Scientist: The target is a protein-tyrosine-phosphatase from Clostridia.

Target sequence: MKILFVCTGNTCRSPMAEAIFNKLNNNLDHSAYSAGISVIDEDFTTKNSSIVIMEKIGQDISKRKAVFLTEELLQKYDLILTMTLSHKLYIVQHYTDLSNNVYTLNEYVGIEKDILDPFGGNLSIYIETFKNLEESISLLLKKLEKDNSVTKKS

Starting minibinder: MKSIKSSKNMTKKEKIKYILRRIIFQALRFISYLKRNPGVDKELLKILNEIEKILLALFAFINNQ

Folding the sequences together gives this model.
Amino acid sequence: MKILFVCTGNTCRSPMAEAIFNKLNNNLDHSAYSAGISVIDEDFTTKNSSIVIMEKIGQDISKRKAVFLTEELLQKYDLILTMTLSHKLYIVQHYTDLSNNVYTLNEYVGIEKDILDPFGGNLSIYIETFKNLEESISLLLKKLEKDNSVTKKS
Amino acid sequence: MKSIKSSKNMTKKEKIKYILRRIIFQALRFISYLKRNPGVDKELLKILNEIEKILLALFAFINNQ
């Protein structure tokens, strides 16, 4: 299953989610990528996000450029997981025919809150965001394993 | 649209659109900062979510012009 994580700028939450998923995933049929709804060209992963990912999972994402969400990207991915309800509603409204597989990450895994932008916070807020993403992505991987047994693979 | 132009070769229209998108992006970040405030109750959160929705749509509108 190909998964697309979506946030606003693709510089913090969704690059962290991408990195966490690809680190924790043991199934070669699953992969993750990420994009932003409102991307500014030439923006990179934020400094604090890069620090947290390096410290927690040993990956350097500091030179990752933000990726703009496009119709073509939505067509390439099997599951679209947004950080917030507002992101989900944006995709549903602007890409109605391509939105049958769009959820918030947390609603998809049974958590009732959004994953908020740590902007304006210190490093500890970014660590809290990482922990929330790690919890949700761990649940996502369990859900994907259960769906694999239903769809008869692995 | 096309992604081939560097910032130094942008038309005046493209530069204004870039500035407007940057302004809206910063507003979106500020809305998210406010939503993390412990003083935000359920009613205020609903208002902030509606503002976020409008800003996302405005960004997209400008991007498509």
């Amino acid at each position: 299953m190909k998964i697309l994580f979506v946030c606003t700028g693709n510089t913090c939450r969704s690059p962290m989610a991408e990195a966490i998923f690809n680190k924790l995933n043991n199934n070669l049929d699953h992969s993750a990528y990420s994009a932003g709804i409102s991307v500014i060209d030439e923006d990179f992963t934020t400094k604090n996000s890069s620090i947290v990912i390096m410290e927690k999972i040993g990956q350097d994402i500091s030179k990752r450029k933000a990726v703009f969400l496009t119709e073509e990207l939505l067509q390439k991915y099997d599951l679209i997981l947004t950080m917030t309800l507002s992101h989900k509603l944006y995709i549903v409204q602007h890409y109605t025919d391509l939105s049958n597989n769009v959820y918030t990450l947390n609603e998809y895994v049974g958590i009732e809150k959004d994953i908020l932008d740590p902007f304006g916070g210190n490093l500890s807020i970014y660590i809290e965001t990482f922990k929330n993403l790690e919890e949700s992505i761990s649940l996502l991987l369990k859900k994907l394993e259960k769906d694999n047994s239903v769809t008869k693979k692995s | 649209m096309k992604s081939i132009k560097s910032s130094k070769n942008m038309t005046k229209k493209e530069k204004i659109k870039y500035i407007l998108r940057r302004i809206i992006f910063q507003a979106l970040r500020f809305i998210s900062y406010l939503k993390r405030n412990p003083g935000v109750d359920k009613e205020l959160l609903k208002i902030l979510n509606e503002i976020e929705k409008i800003l996302l749509a405005l960004f997209a509108f400008i991007n498509n012009q």

All structures and outcomes here are computed, not measured in experiments.

In the first trial, what does the binder replacement S6K do?

Colleague: Predicted affinity is essentially unchanged. Ser6, in a binder loop, has no steady partner, and lysine only grazes the target's Glu42. The starting sequence remains the working design.

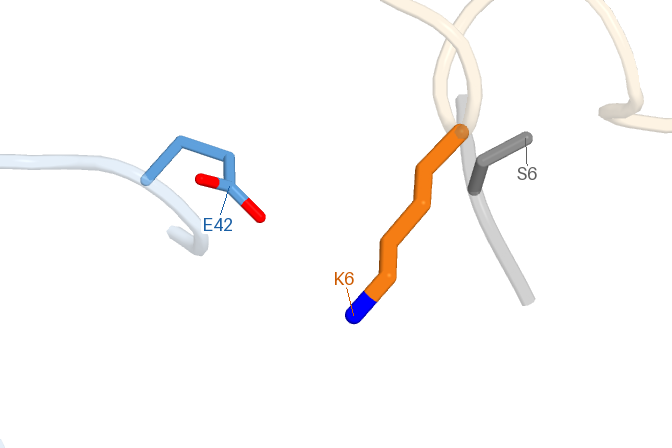
S6K beside target Glu42, with the old side chain gray, the new one orange and target residues blue. Each close-up shows one of several predicted models, with close polar atoms joined by dashes; the text goes by what most predictions agree on, which may be fewer bonds.

Scientist: What about A60E with N63Q, in helix 2?

Colleague: The pair is predicted to impair binding and is dropped. Ala60 rests against target Tyr90, while Asn63 brushes target Phe68. The variant cannot be placed reliably, so neither replacement can be singled out.

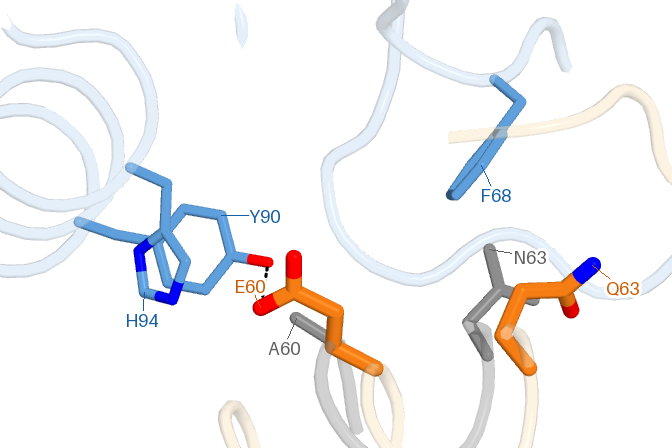
A60E and N63Q with target Phe68, Tyr90 and His94.

Scientist: And A60L alone?

Colleague: Predicted affinity is lower, so alanine stays. A larger side chain may fit poorly against target Tyr90 in this design, though there is no dependable structure to show it.

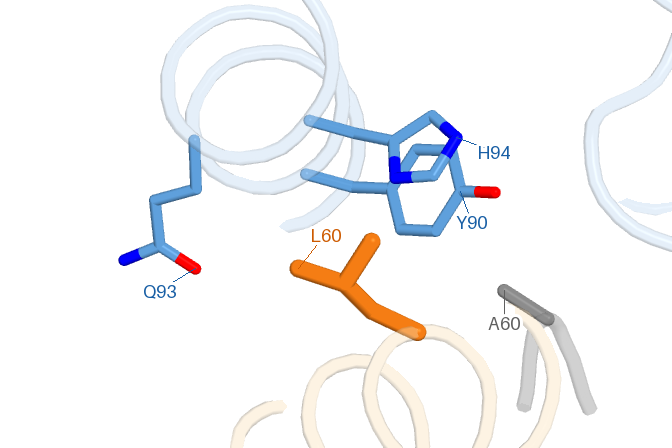
A60L with target Tyr90, Gln93 and His94.

Scientist: How does K53I fare?

Colleague: Predicted affinity is much higher, and it enters the working design. Lys53, in helix 2, hardly reaches target Gln93, whereas isoleucine settles against Ser86 and Leu89 on a target helix. A branched nonpolar side chain probably covers that leucine better than a flexible, charged one.

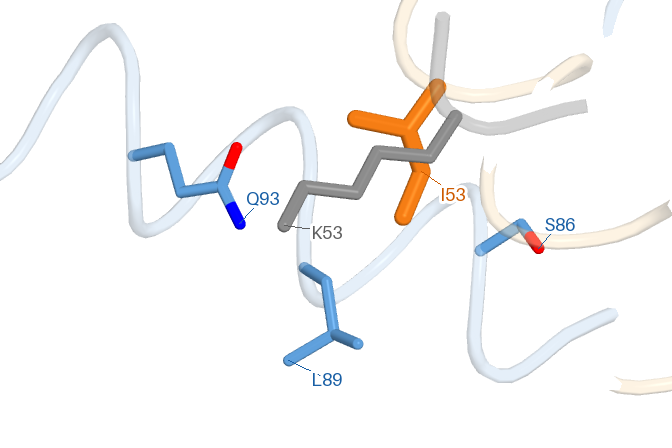
K53I with target Ser86, Leu89 and Gln93.

Scientist: What does A60L do in this background?

Colleague: Now it is predicted to be tolerated, without a gain, so Ala60 remains. Leucine skims target Phe68, Tyr90 and Tyr95, and binder Arg29 gains a salt bridge to target Asp117. Alanine itself now only grazes Tyr90, which may leave more room than before.

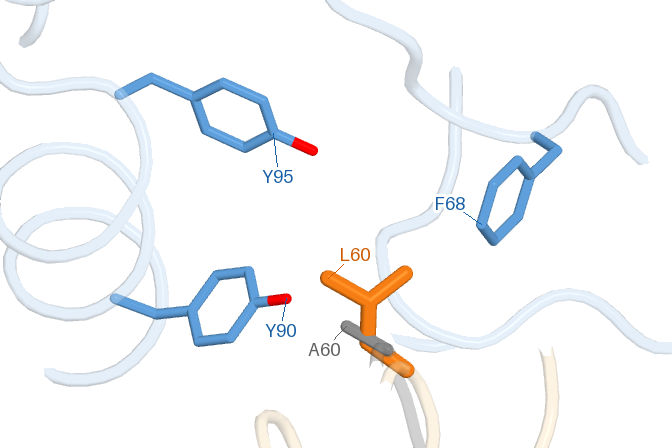
A60L with target Phe68, Tyr90 and Tyr95.

Scientist: What about Y33Q together with F59N?

Colleague: They are predicted to be severely damaging and are discarded. Tyr33, in helix 1, lightly touches target Phe119 and Gly120, while Phe59, in helix 2, lies against target Ser38 and Ile40. Trading both rings for amides may remove useful nonpolar surface, but the variant's placement is uncertain and the two effects cannot be separated.

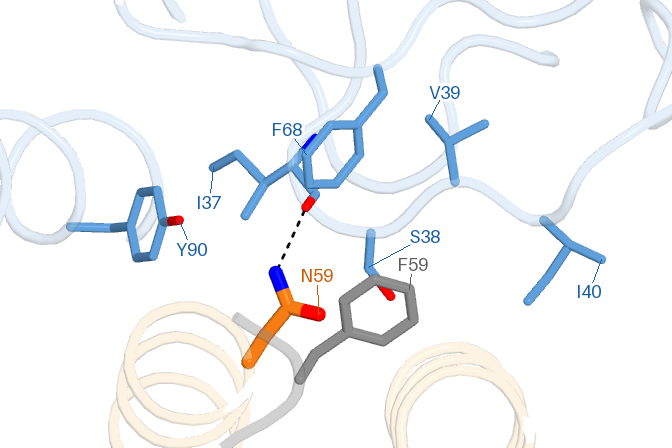
F59N with target Ser38, Ile40 and nearby residues.

Scientist: And R22L with S32K, in helix 1?

Colleague: Predicted affinity is far lower, so neither is kept. Arg22 leans on target Ile40 and forms a salt bridge with target Asp43, and Ser32 sits against target Asp117. Lysine could complement that aspartate's charge yet be too long for the space. Without a reliable complex, the cause stays open.

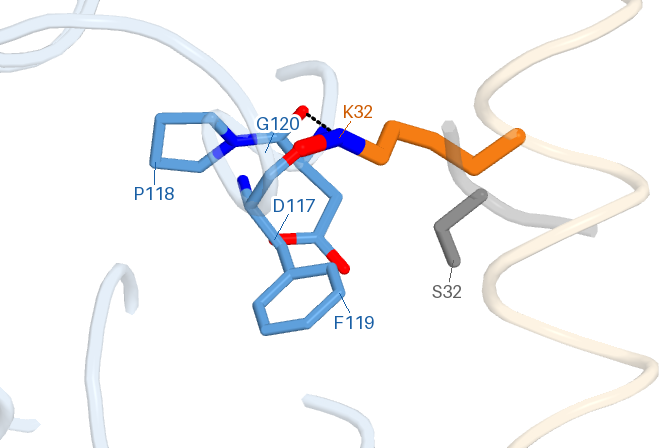
S32K with target Asp117, Pro118, Phe119 and Gly120.

Scientist: What happens with L56V, in helix 2?

Colleague: It is predicted to impair binding greatly, and leucine stays. Both side chains meet target Ile37 and Tyr90, so the partners alone don't explain it. Valine is one carbon smaller and plausibly fills the space less well.

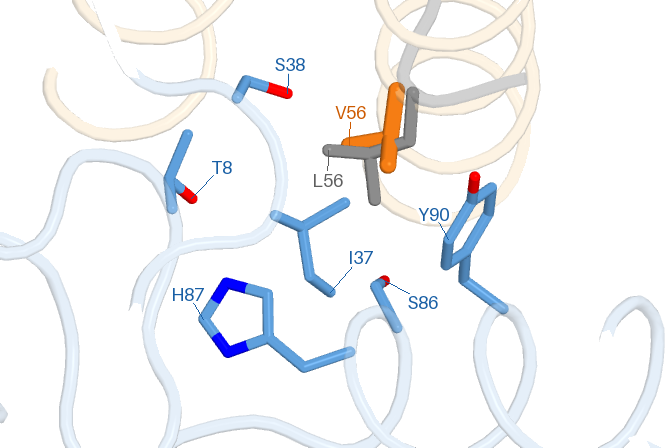
L56V with target Ile37, Tyr90 and nearby residues.

Scientist: And F59K?

Colleague: That is predicted to be highly damaging, so Phe59 is retained. Its ring covers Ser38 and Ile40 on a target loop, and the lysine variant finds no convincing placement. This single replacement suggests that the loop favors a broad nonpolar partner.

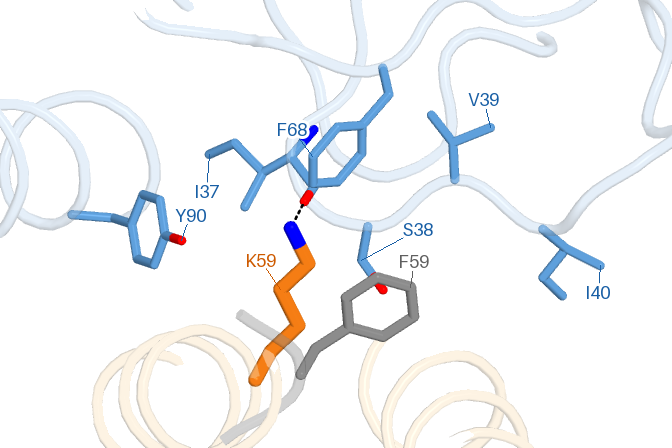
F59K with target Ser38, Ile40 and nearby residues.

Scientist: What do R21E and R22M do together?

Colleague: They are predicted to be tolerated, but are not adopted. Binder position 21 goes from brushing target Val39 and Ile40 to brushing only Ile40. Met22 keeps the packing against Ile40 but loses the salt bridge to target Asp43, while binder Phe59 gains contact with target Phe68. The bridge seems dispensable, at least in this combination.

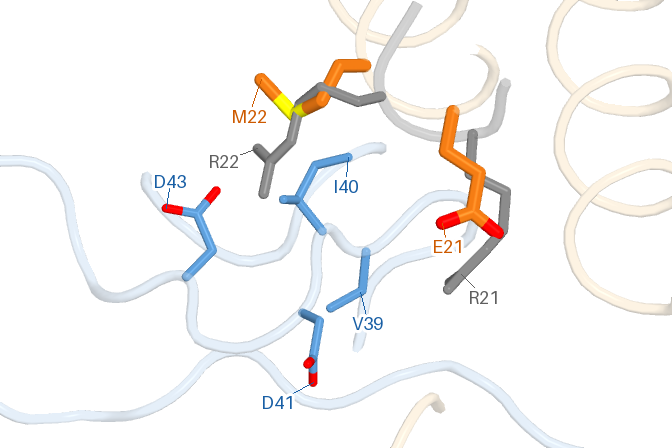
R21E and R22M with target Val39, Ile40, Asp41 and Asp43.

Scientist: How about L56R?

Colleague: Predicted affinity is much lower, and it is rejected. No trustworthy arrangement emerges. Leucine lies against target Ile37 and Tyr90, where burying a charge would probably be costly.

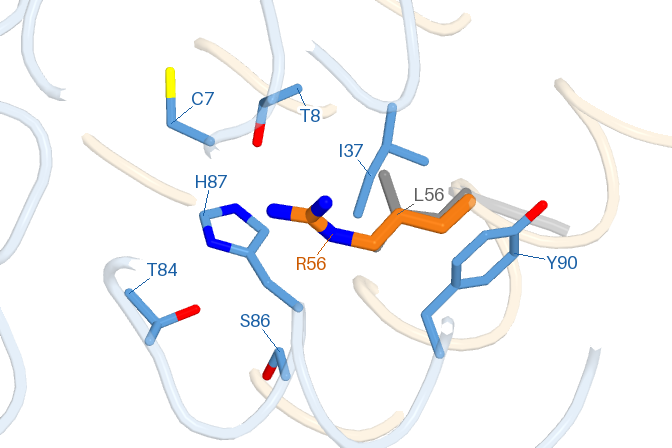
L56R laid onto the earlier design's pose, with target residues including Ile37, His87 and Tyr90.

Scientist: And E52K, on the same helix?

Colleague: It is predicted to impair binding sharply, so glutamate stays. Glu52 rests against target Ser86 and hydrogen-bonds to it. Lysine reverses the charge and cannot accept a hydrogen bond. Either could matter, though the variant's position is unresolved.

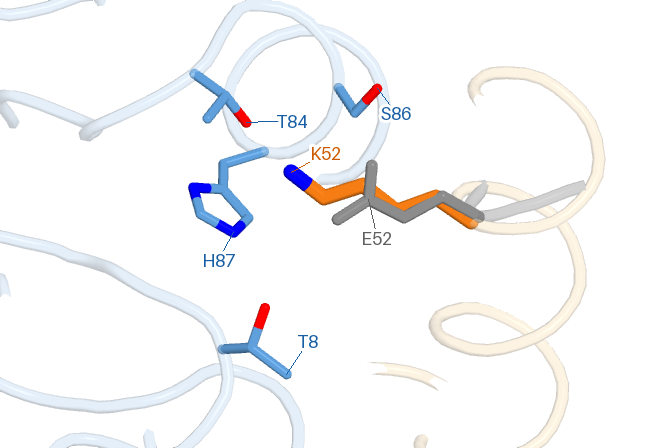
E52K laid onto the earlier design's pose, with target Thr8, Thr84, Ser86 and His87.

Scientist: What does R36I do, in helix 1?

Colleague: Predicted affinity is about the same, and the working design keeps arginine. Arg36 contacts target Leu116 and Pro118 and hydrogen-bonds to the backbone of Asp117, Pro118 and Phe119. Isoleucine retains only the Leu116 contact. Those bonds may bring little net benefit, perhaps because water competes for them.

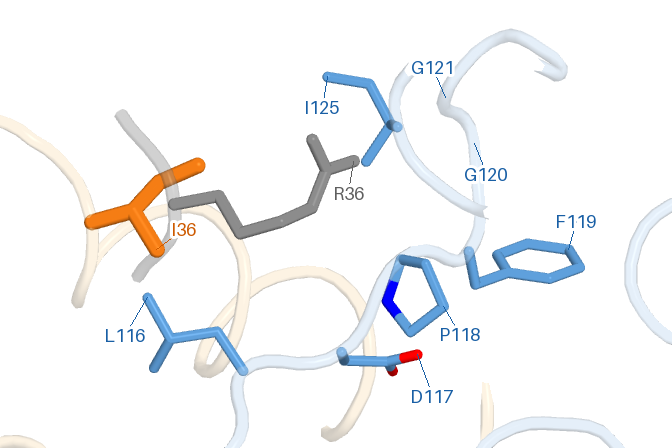
R36I with target residues including Leu116, Asp117, Pro118 and Phe119.

Scientist: And R29Y?

Colleague: It is predicted to be very damaging and is set aside. Arg29 lies on target Phe119, whereas tyrosine meets target Asp117. Binder Arg36 also loses its Pro118 contact and its bond to the Phe119 backbone. Since R36I gives those up with little effect, the changed packing at position 29 is the likelier cause.

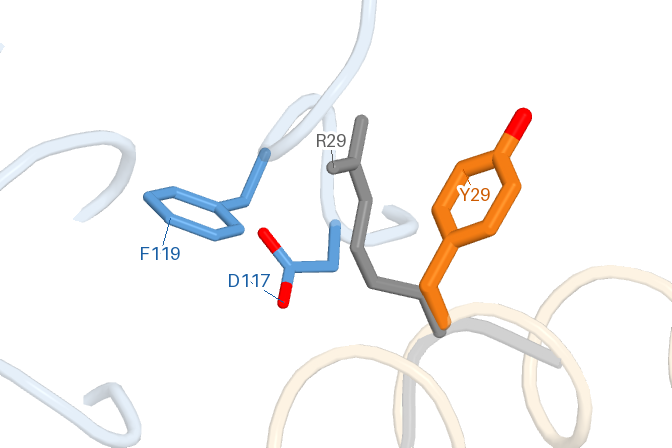
R29Y with target Asp117 and Phe119, the old binder laid onto the new pose.

Scientist: What about A57S with N63R, in helix 2?

Colleague: The pair is predicted to be advantageous, and both join the working design. Ala57 only skims target Tyr90 and His94, while serine hydrogen-bonds to His94. Asn63 scarcely reaches target Phe68, while arginine lies against it, bonds to the backbone of target Val39 and forms a salt bridge with target Asp41. Either replacement, or both, could supply the gain.

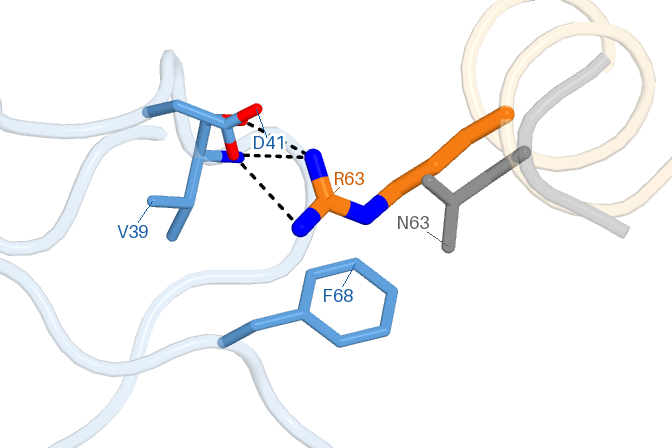
N63R with target Val39, Asp41 and Phe68.

Scientist: How does L56F fare?

Colleague: It is predicted to improve binding and is carried forward. Phenylalanine keeps leucine's contacts with target Ile37 and Tyr90 and adds Thr8, Ser86 and His87. Binder Asn49 also exchanges its hydrogen bond to Ser86 for packing. Taken with the valine and arginine trials, this suggests a pocket that rewards nonpolar bulk.

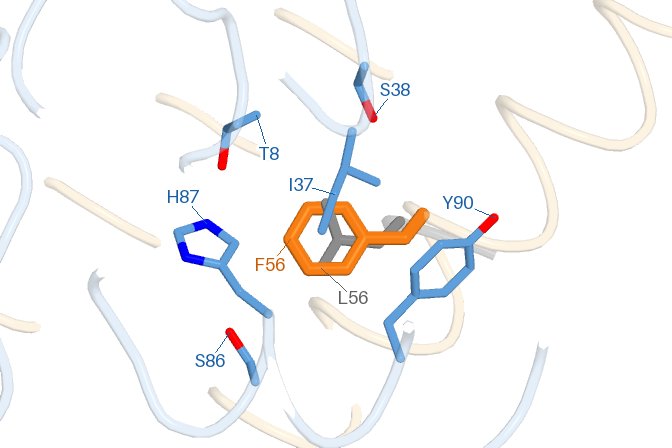
L56F with target Thr8, Ile37, Ser38, Ser86, His87 and Tyr90.

Scientist: And L28K, in helix 1?

Colleague: Predicted affinity is far lower, so Leu28 stays. Both residues contact target Thr8, and lysine even adds a hydrogen bond to target Ser38. That bond probably cannot repay the cost of stripping water from a charged group.

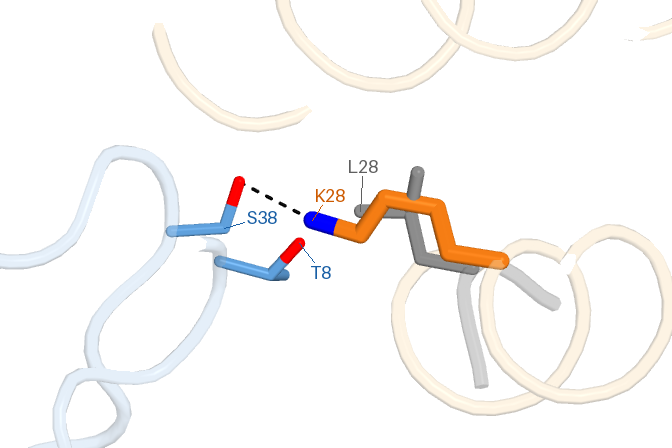
L28K with target Thr8 and Ser38.

Scientist: Which design is best overall?

Colleague: The one carrying K53I, L56F, A57S and N63R. Its predicted affinity is much higher than the starting design's, and its interface is modelled with confidence.

Final sequence: MKSIKSSKNMTKKEKIKYILRRIIFQALRFISYLKRNPGVDKELLKILNEIEIILFSLFAFIRNQ

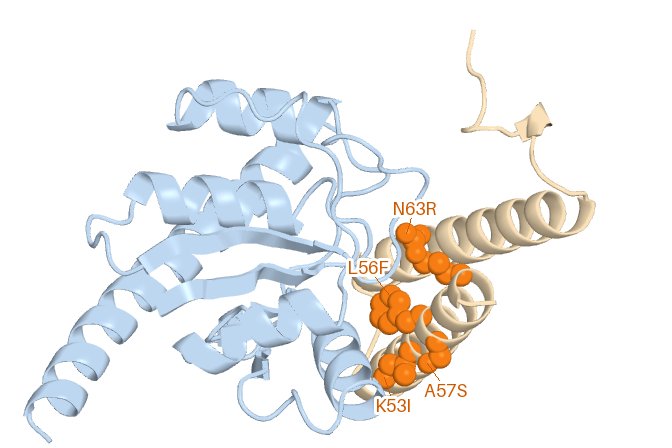
The final complex, with the target pale blue, the binder pale orange and side chains that differ from the start as orange spheres.

Scientist: So what does this target want from a binder?

Colleague: The predictions favor a nonpolar face on helix 2: Ile53 against target Ser86 and Leu89, Phe56 in the pocket by target Ile37 and Tyr90, and Phe59 over target Ser38 and Ile40. Beside these, they favor Glu52 bonding to target Ser86, and Ser57 with Arg63 as a pair, although of that pair's contacts only Arg63 against target Phe68 persists in the final model.

On helix 1, they favor Leu28 against target Thr8 and Arg29 on target Phe119, while the polar bonds of Arg22 and Arg36 appear replaceable. They argue against positive charge at binder positions 28, 52, 56 and 59, a smaller side chain at 56 and tyrosine at 29, and show no benefit from enlarging Ala60.